# Mutating a nanobody against GrdX

The target was the bacterial protein GrdX.

Target sequence: MNKINIITNNPKVCQKYNENYKVTFIEGTYMDVLAITRDFIHKGHELLTHPLSGSIKPNETPYKSILISDQPHTMKMHSLMIIEDSIHTAKKFMEMKKMPKWTESILEDFSEIDYRLLESGIESTKI

Starting nanobody, numbered sequentially rather than by an antibody scheme: DVQLQASGGGSVQAGGSLRLSCVASQNLLNFRFEGWYRQVPGSQRERVALIFEKVTAYAGSVEGRFTISRDNAKNSIYLQMNNLKPEDSAVYYCRAVRGQEYWGQGTQVTVSS

Predicted complex (target, then binder):
């Protein structure tokens, strides 16, 4: 059974999908999620969503969720190029402007938005 | 510098409908996301609805009854509230976020049984 694997630092995503999908939960930063996703791509997992999909910028939110293939195969150069470009772009955004000091209410809203964007991404993989 | 004006509250009998409006002083396309929140005296303000582009989220207690929408041409965010219940009585606040949060003044909704 081919399943997706969710790489995330968002506790809400883990809570919502832990029983239905493989979830790799990261106790770390937005950049940690990107770096660990790159490690999976080197092992042969394919990106199923663009790491910077959605219009939330890397320097606006602490949360990131990414879909990859559950099983490794031959490493996909296209996935590697996308994740490396995404890491570079995220670093540029973070260097230009630091994330605001958000209240807990706003962080919860970003957590919800990240979950809903991921939900949309999961639905698109069911073609 | 960014001001939000909420309106449309009032008194209504249970089962009734109200439409809240929130008008922004600046173009909403420059905002990341918007929402409606409500508060009863003595309680924490709670999220009712959130909109980010085409993605929406609702509190479980209002899902299926409330609809958030955005009209960028009018710089407005709306909350359509149907099948209102007494427990929906609260002050409703709109919020918009761009680098920081901005709150409307609030509009009272009172639902009588």
């Amino acid at each position: 059974m081919n399943k997706i694997n969710i790489i995330t630092n968002n506790p809400k995503v883990c809570q919502k999908y832990n029983e239905n999908y493989k979830v790799t939960f990261i106790e770390g930063t937005y950049m940690d999620v990107l770096a660990i996703t790159r490690d999976f791509i080197h092992k042969g997992h394919e990106l199923l969503t663009h790491p910077l999909s959605g219009s939330i910028k890397p320097n606006e939110t602490p949360y990131k969720s990414i879909l990859i293939s559950d099983q490794p195969h031959t490493m996909k150069m296209h996935s590697l190029m996308i994740i490396e470009d995404s890491i570079h772009t995220a670093k540029k955004f973070m260097e230009m402007k630091k994330m605001p000091k958000w209240t807990e209410s706003i962080l919860e809203d970003f957590s919800e938005i990240d979950y809903r964007l991921l939900e949309s991404g999961i639905e698109s993989t069911k073609i | 510098d960014v001001q939000l004006q909420a309106s449309g509250g009032g008194s209504v009998q249970a089962g009734g409908s109200l439409r809240l409006s929130c008008v922004a002083s600046q173009n909403l396309l420059n905002f990341r996301f918007e929402g409606w929140y409500r508060q009863v005296p003595g309680s924490q303000r709670e999220r009712v609805a959130l909109i980010f582009e085409k993605v929406t989220a609702y509190a479980g207690s209002v899902e299926g009854r409330f609809t958030i929408s955005r009209d960028n041409a009018k710089n407005s965010i709306y909350l359509q509230m149907n099948n209102l219940k007494p427990e929906d009585s609260a002050v409703y606040y709109c919020r918009a976020v761009r680098g920081q949060e901005y709150w409307g003044q609030g509009t009272q909704v009172t639902v009588s049984s």

All structures and changes in binding described here were predictions, not measurements.

## Round 1: Glu53 to Asp, Arg95 to Gly

In the starting nanobody, the first parent, Glu53 in CDR2 hydrogen-bonded to target Ser55, while Arg95 in CDR3 bonded to target Ser105 and formed a salt bridge with target Asp109. With both shortened, computed binding went down. Asp53 only grazed the target and Gly95 made no lasting contact, so either loss could have mattered.

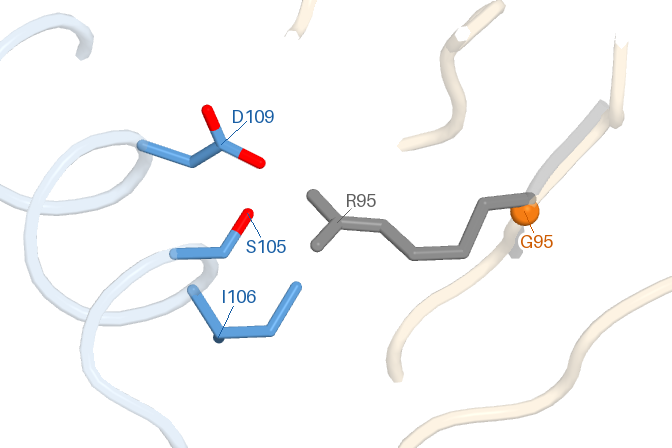
Arg95 to Gly, with the old side chain gray, the new residue orange, and target Ser105, Ile106 and Asp109 blue. The close-ups each come from a single predicted structure, whose polar contacts are dashed; the discussion ignores those that don't recur across predictions.

## Round 2: Leu50 to Lys, Glu53 to Pro

Lysine replaced Leu50, a CDR2 residue resting against target Asp109, Glu112 and Ile113, and proline replaced the glutamate bonded to target Ser55. Predicted binding fell sharply. No reliable complex emerged, though a partly buried charge or a constrained loop might have been responsible.

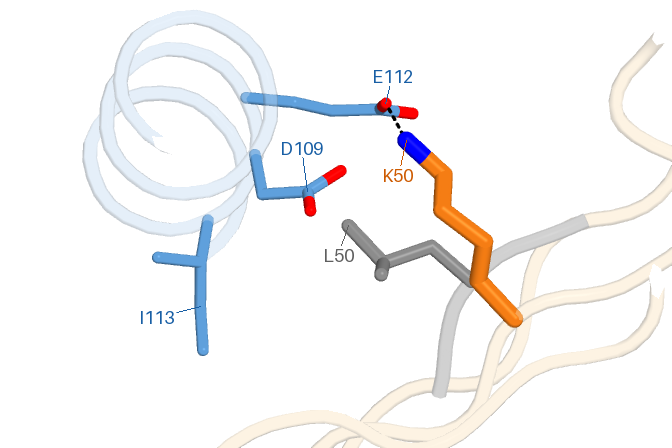
Leu50 to Lys beside target Asp109, Glu112 and Ile113.

## Round 3: Arg95 to Gly

This time only Arg95, the partner of target Ser105 and Asp109, was changed. The mutation was expected to hurt. Glycine kept neither interaction, and new hydrogen bonds from binder Glu101 to target Thr103 apparently did not compensate.

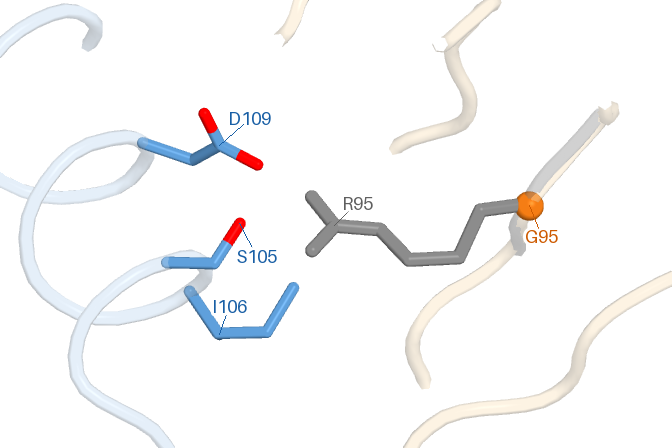
Arg95 to Gly near target Ser105, Ile106 and Asp109.

## Round 4: Leu50 to Lys, Phe52 to Met, Thr56 to Ser

Within CDR2, Leu50 and Phe52 shared target Ile113, with Phe52 also covering target Ser55, Ile56 and Leu117; Thr56 brushed target Arg116. Computed binding dropped steeply. The variant could not be placed with confidence, as in round 2, which cast suspicion on the shared Lys50.

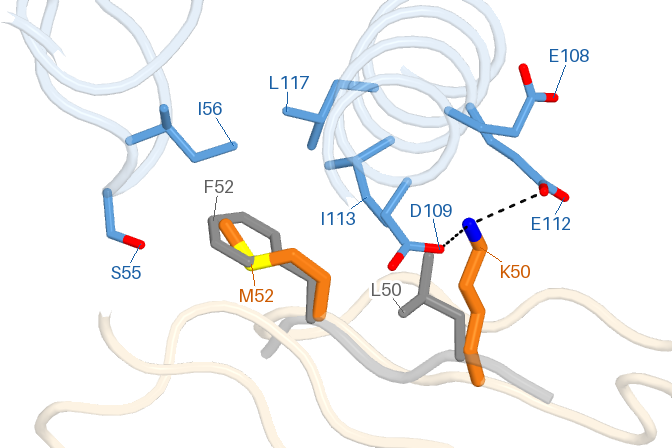
Phe52 to Met and Leu50 to Lys near target Ser55, Asp109 and Ile113.

## Round 5: Arg95 to Asp

This mutation reversed the charge of the residue paired with target Asp109. It was expected to hurt badly. No dependable structure resulted, but repulsion between the two aspartates would explain a heavier penalty than glycine incurred.

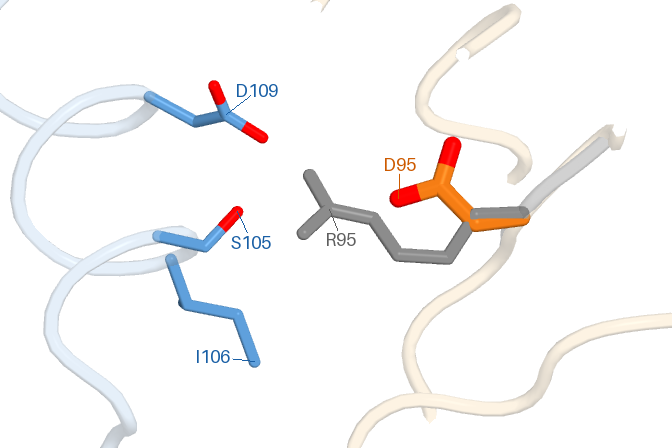
Arg95 to Asp, laid onto the parent's pose, with target Ser105, Ile106 and Asp109.

## Round 6: Val55 to Glu, Glu101 to Ile

Val55 in CDR2 lay against target Arg116, and Glu101 in CDR3 against target Ile106. Changing both sent computed binding far down. Glu55 met target Leu117 and Ser120 instead, Ile101 kept the old contact, and binder Val97 left target Trp102. The interface may have shifted unfavorably.

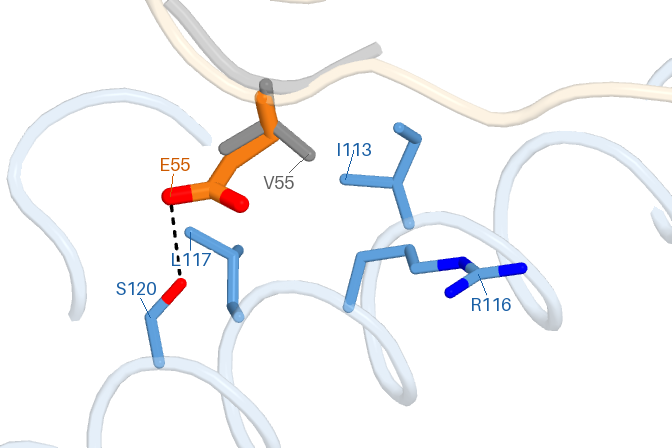
Val55 to Glu among target Arg116, Leu117 and Ser120.

## Round 7: Glu53 to Asp, Val97 to Ile, Gly99 to Ser

Glu53 bonded to target Ser55; in CDR3, Val97 leaned on target Trp102 and Gly99 skimmed target Pro100 and Trp102. Predicted binding hardly moved, and the parent was kept. Ile97 additionally reached target Ile106, Ser99 stayed peripheral and Asp53 lost its hold, so gains and losses perhaps cancelled.

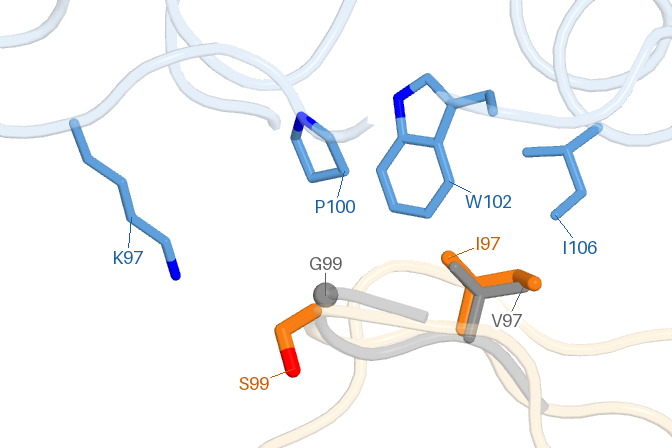
Val97 to Ile and Gly99 to Ser near target Pro100, Trp102 and Ile106.

## Round 8: Leu50 to Lys, Phe52 to Val, Arg95 to Gln

All three original residues engaged the target helix bearing Asp109 and Ile113. Their replacement was expected to hurt severely. Like every variant containing Lys50, this one lacked a trustworthy pose, although the lysine was never tested alone.

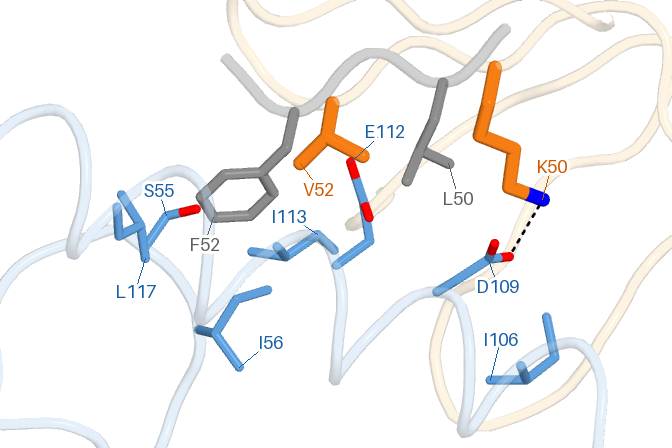
Phe52 to Val and Leu50 to Lys near target Asp109, Ile113 and Leu117.

## Round 9: Leu50 to Phe, Gly99 to Gln

Larger residues replaced Leu50, which touched target Asp109, Glu112 and Ile113, and Gly99, which skirted target Pro100 and Trp102. Computed binding went down. Phe50 retained only target Ile113, Gln99 made little contact, and binder Phe52 left target Ser55, suggesting that the new ring disturbed its neighbors.

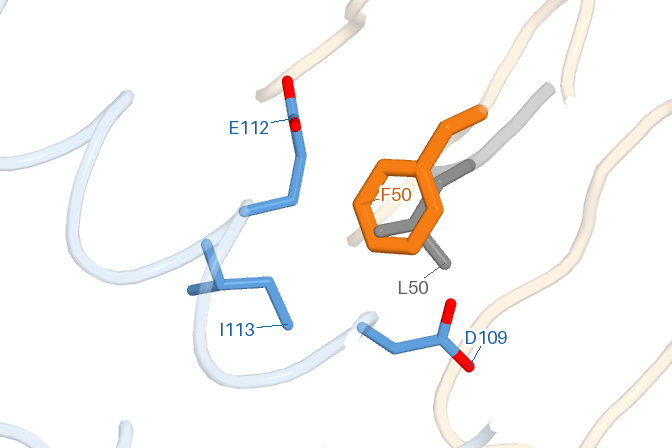
Leu50 to Phe facing target Asp109, Glu112 and Ile113.

## Round 10: Leu50 to His

Histidine alone was introduced where leucine met target Asp109, Glu112 and Ile113. The predicted loss of binding was large. His50 held only target Glu112, and binder Val97 lost target Trp102. A flat, polar ring probably suited target Ile113 less well than a branched aliphatic chain.

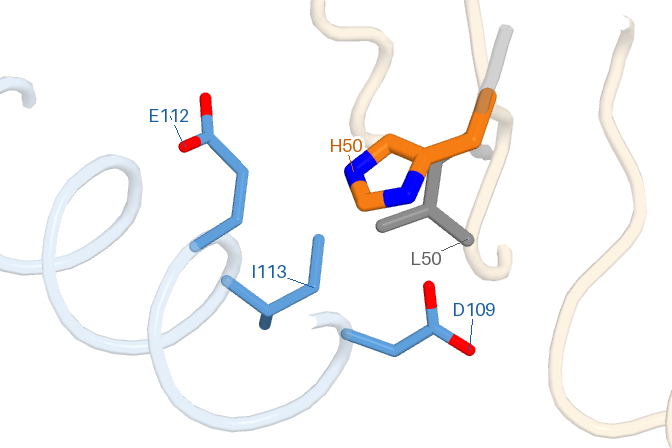
Leu50 to His facing target Asp109, Glu112 and Ile113.

## Round 11: Arg32 to Leu, Phe33 to Val, Leu50 to Phe

In CDR1, Arg32 formed a salt bridge with target Glu60, and Phe33 covered target Asp109, Phe110 and Ile113, sharing that helix with Leu50. The combination lowered computed binding. Leu32 lay against target Glu60 and Phe110, and Phe50 kept leucine's partners. However, Val33 scarcely reached the helix and framework Arg47 lost its salt bridge to target Glu112, both plausible costs.

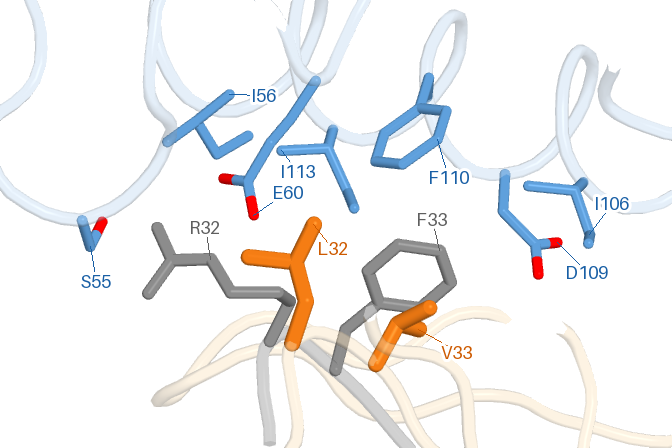
Arg32 to Leu and Phe33 to Val near target Glu60, Asp109 and Phe110.

## Round 12: Thr56 to Asp, Gly99 to Leu, Glu101 to Arg

Thr56 lightly touched target Arg116, Gly99 grazed target Pro100 and Trp102, and Glu101 rested on target Ile106. Together the mutations were expected to hurt greatly. Asp56 remained marginal, Leu99 settled against target Lys97 and Pro100, and Arg101 kept the old contact. Possible causes lay elsewhere: binder Leu50 lost target Ile113, and binder Arg32 approached the like-charged target Lys57.

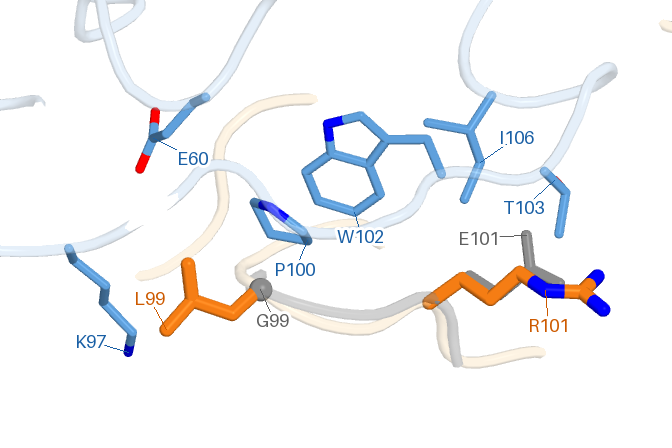
Gly99 to Leu and Glu101 to Arg near target Lys97, Pro100 and Ile106.

## Round 13: Gly99 to Val, Gln100 to Val, Glu101 to Thr

Gly99 and Gln100 brushed target Trp102, while Glu101 contacted target Ile106. Computed binding went down markedly. Local contacts changed little, but two hydrogen bonds to target Ser55 disappeared, as did binder Leu50's contact with target Ile113. Three consecutive beta-branched residues may have reshaped CDR3 and tilted the nanobody.

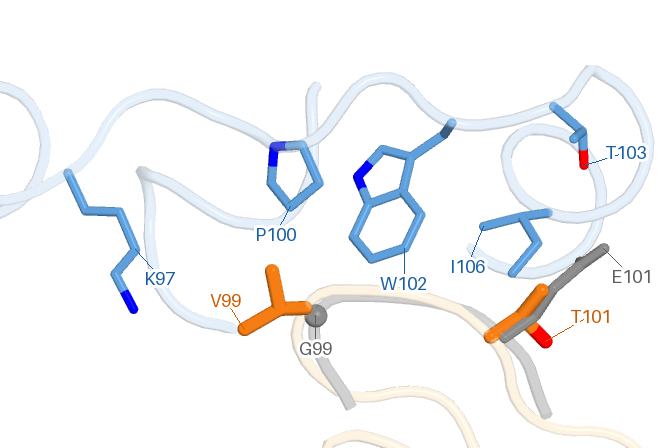
Gly99 to Val and Glu101 to Thr near target Pro100, Trp102 and Ile106.

## Round 14: Glu53 to Ser, Ala57 to Tyr

In CDR2, Glu53 bonded to target Ser55 and Ala57 sat against target Glu112. A steep fall in predicted binding followed their mutation. Tyrosine may have been too bulky for alanine's place, but without a credible complex the cause remained open.

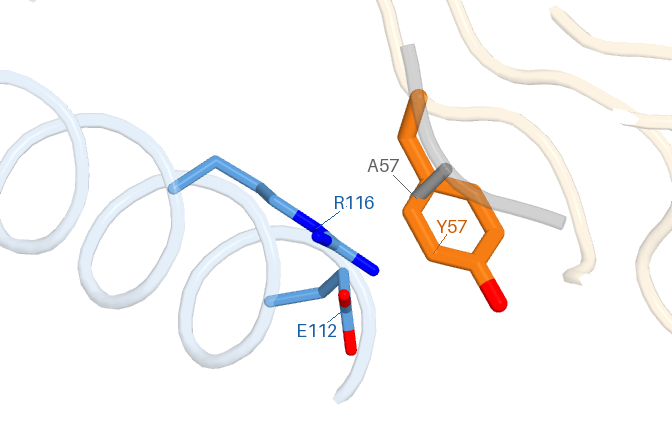
Ala57 to Tyr beside target Glu112 and Arg116.

## Round 15: Thr56 to Glu, Arg95 to Asn, Gln100 to Val

Arg95 held target Ser105 and Asp109, whereas Thr56 and Gln100 merely skimmed target Arg116 and Trp102, respectively. Computed binding was essentially unchanged, and the parent stayed. All three new residues made only glancing contact, but binder Tyr37 gained target Ser105 and binder Glu101 bonded to target Thr103. Arginine thus seemed replaceable in this combination, for reasons the contacts left unclear.

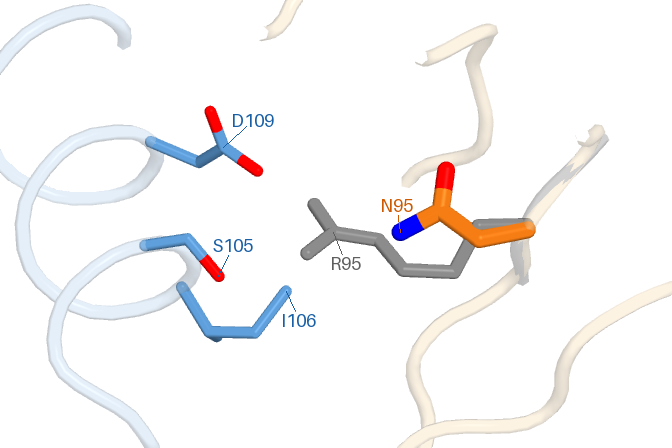
Arg95 to Asn near target Ser105, Ile106 and Asp109.

## Round 16: Leu50 to His, Val97 to Tyr, Gly99 to Phe

Aromatic residues replaced Leu50, against target Asp109, Glu112 and Ile113, and Val97 and Gly99, near target Trp102. The set was expected to hurt considerably. No convincing binding mode was found; judging from round 10, His50 could have sufficed to cause the decline.

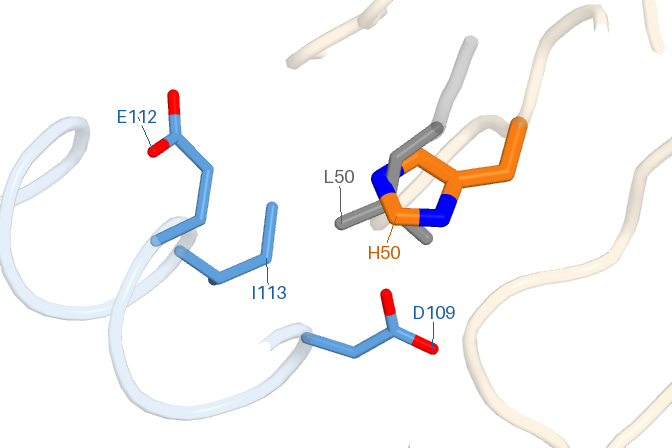
Leu50 to His with target Asp109, Glu112 and Ile113.

## Round 17: Ala57 to Ser

This mutation added a hydroxyl to the alanine touching target Glu112. Computed binding went up, and the variant became the parent. Ser57 hydrogen-bonded to that glutamate and touched target Arg116, while binder Val55 gained target Leu117. Serine probably suited this charged surface by offering a polar partner with little extra bulk.

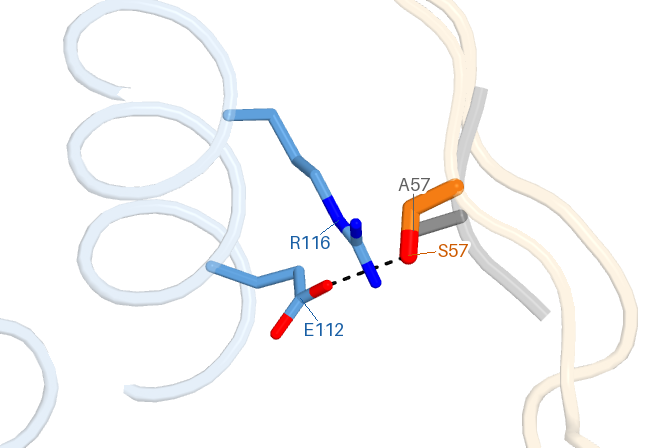
Ala57 to Ser beside target Glu112 and Arg116.

## Round 18: Arg32 to Gln, Phe52 to Ala

In the new parent, Arg32 engaged the target's Glu60 and Ser55 backbone, while Phe52 covered target Ser55, Ile56, Ile113 and Leu117. The pair of mutations was expected to help and was carried forward. Gln32 bonded to target Glu60 and reached target Phe110; Ala52 retained only target Ile113. Binder Phe33 gained target Ile106, and binder Arg95 bonded to target Ser105. Less bulk may have let the nanobody settle better, though neither mutation was isolated.

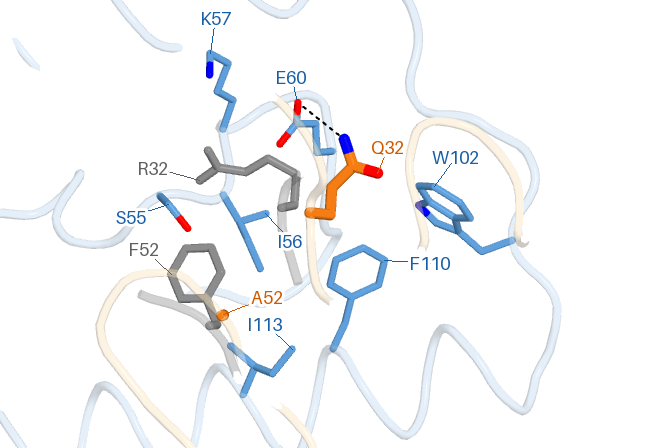
Arg32 to Gln and Phe52 to Ala near target Ser55, Glu60, Phe110 and Ile113.

## Round 19: Phe33 to Tyr, Glu53 to Gly, Glu101 to Asp

Phe33 now lay against target Ile106, Asp109, Phe110 and Ile113, Glu53 against target Ser55, and Glu101 against target Ile106. Predicted binding rose, and all three mutations were kept. Tyr33 preserved the ring's contacts and added a hydrogen bond to target Asp109, while Gly53 bonded through its backbone to target Ser55. Asp101 kept the old contact, and binder Gln32 gained target Trp102. The new bonds plausibly contributed, but credit belonged to the set.

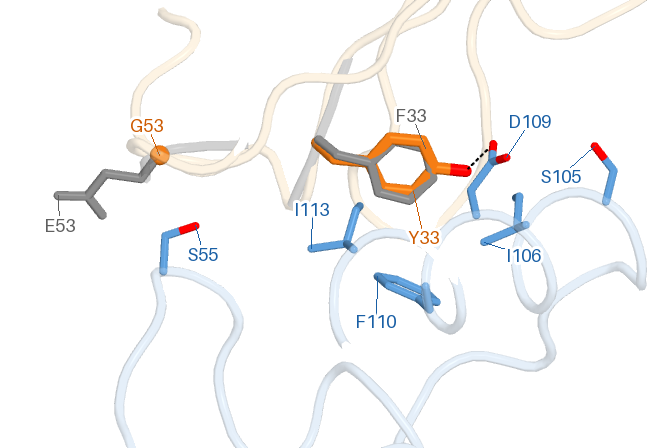
Phe33 to Tyr and Glu53 to Gly near target Ser55, Asp109 and Phe110.

## What GrdX wanted from a binder

The round 19 design was the best overall, with computed binding far above the start and a confidently predicted interface. It combined Gln32, Tyr33, Ala52, Gly53, Ser57 and Asp101.

Final sequence: DVQLQASGGGSVQAGGSLRLSCVASQNLLNFQYEGWYRQVPGSQRERVALIAGKVTSYAGSVEGRFTISRDNAKNSIYLQMNNLKPEDSAVYYCRAVRGQDYWGQGTQVTVSS

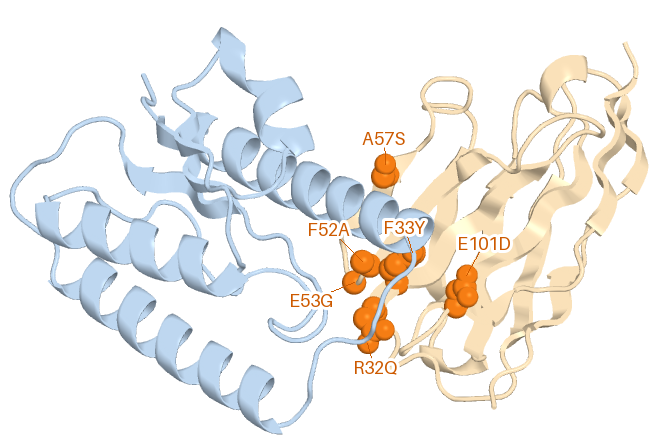
The final complex, with GrdX pale blue, the nanobody pale orange and side chains differing from the start as orange spheres.

The predictions favored a binder matching both the hydrophobic and the charged residues of the target helix spanning Ser105 to Leu117. Packing came from an aromatic ring at binder position 33, leucine at 50 and valines at 55 and 97. Binder Tyr33, Tyr37, Arg47 and Arg95 supplied hydrogen bonds or positive charge to target Asp109, and a small polar residue at 57 bonded to target Glu112 and Arg116. Glutamine at 32, small residues at 52 and 53, and aspartate at 101 were favored within combinations.

The predictions argued most directly against histidine at binder position 50 and aspartate or glycine at 95. Combined mutations also cautioned, less certainly, against lysine or phenylalanine at 50, losing the ring at 33, bulk at 57 and removing the acid at 101.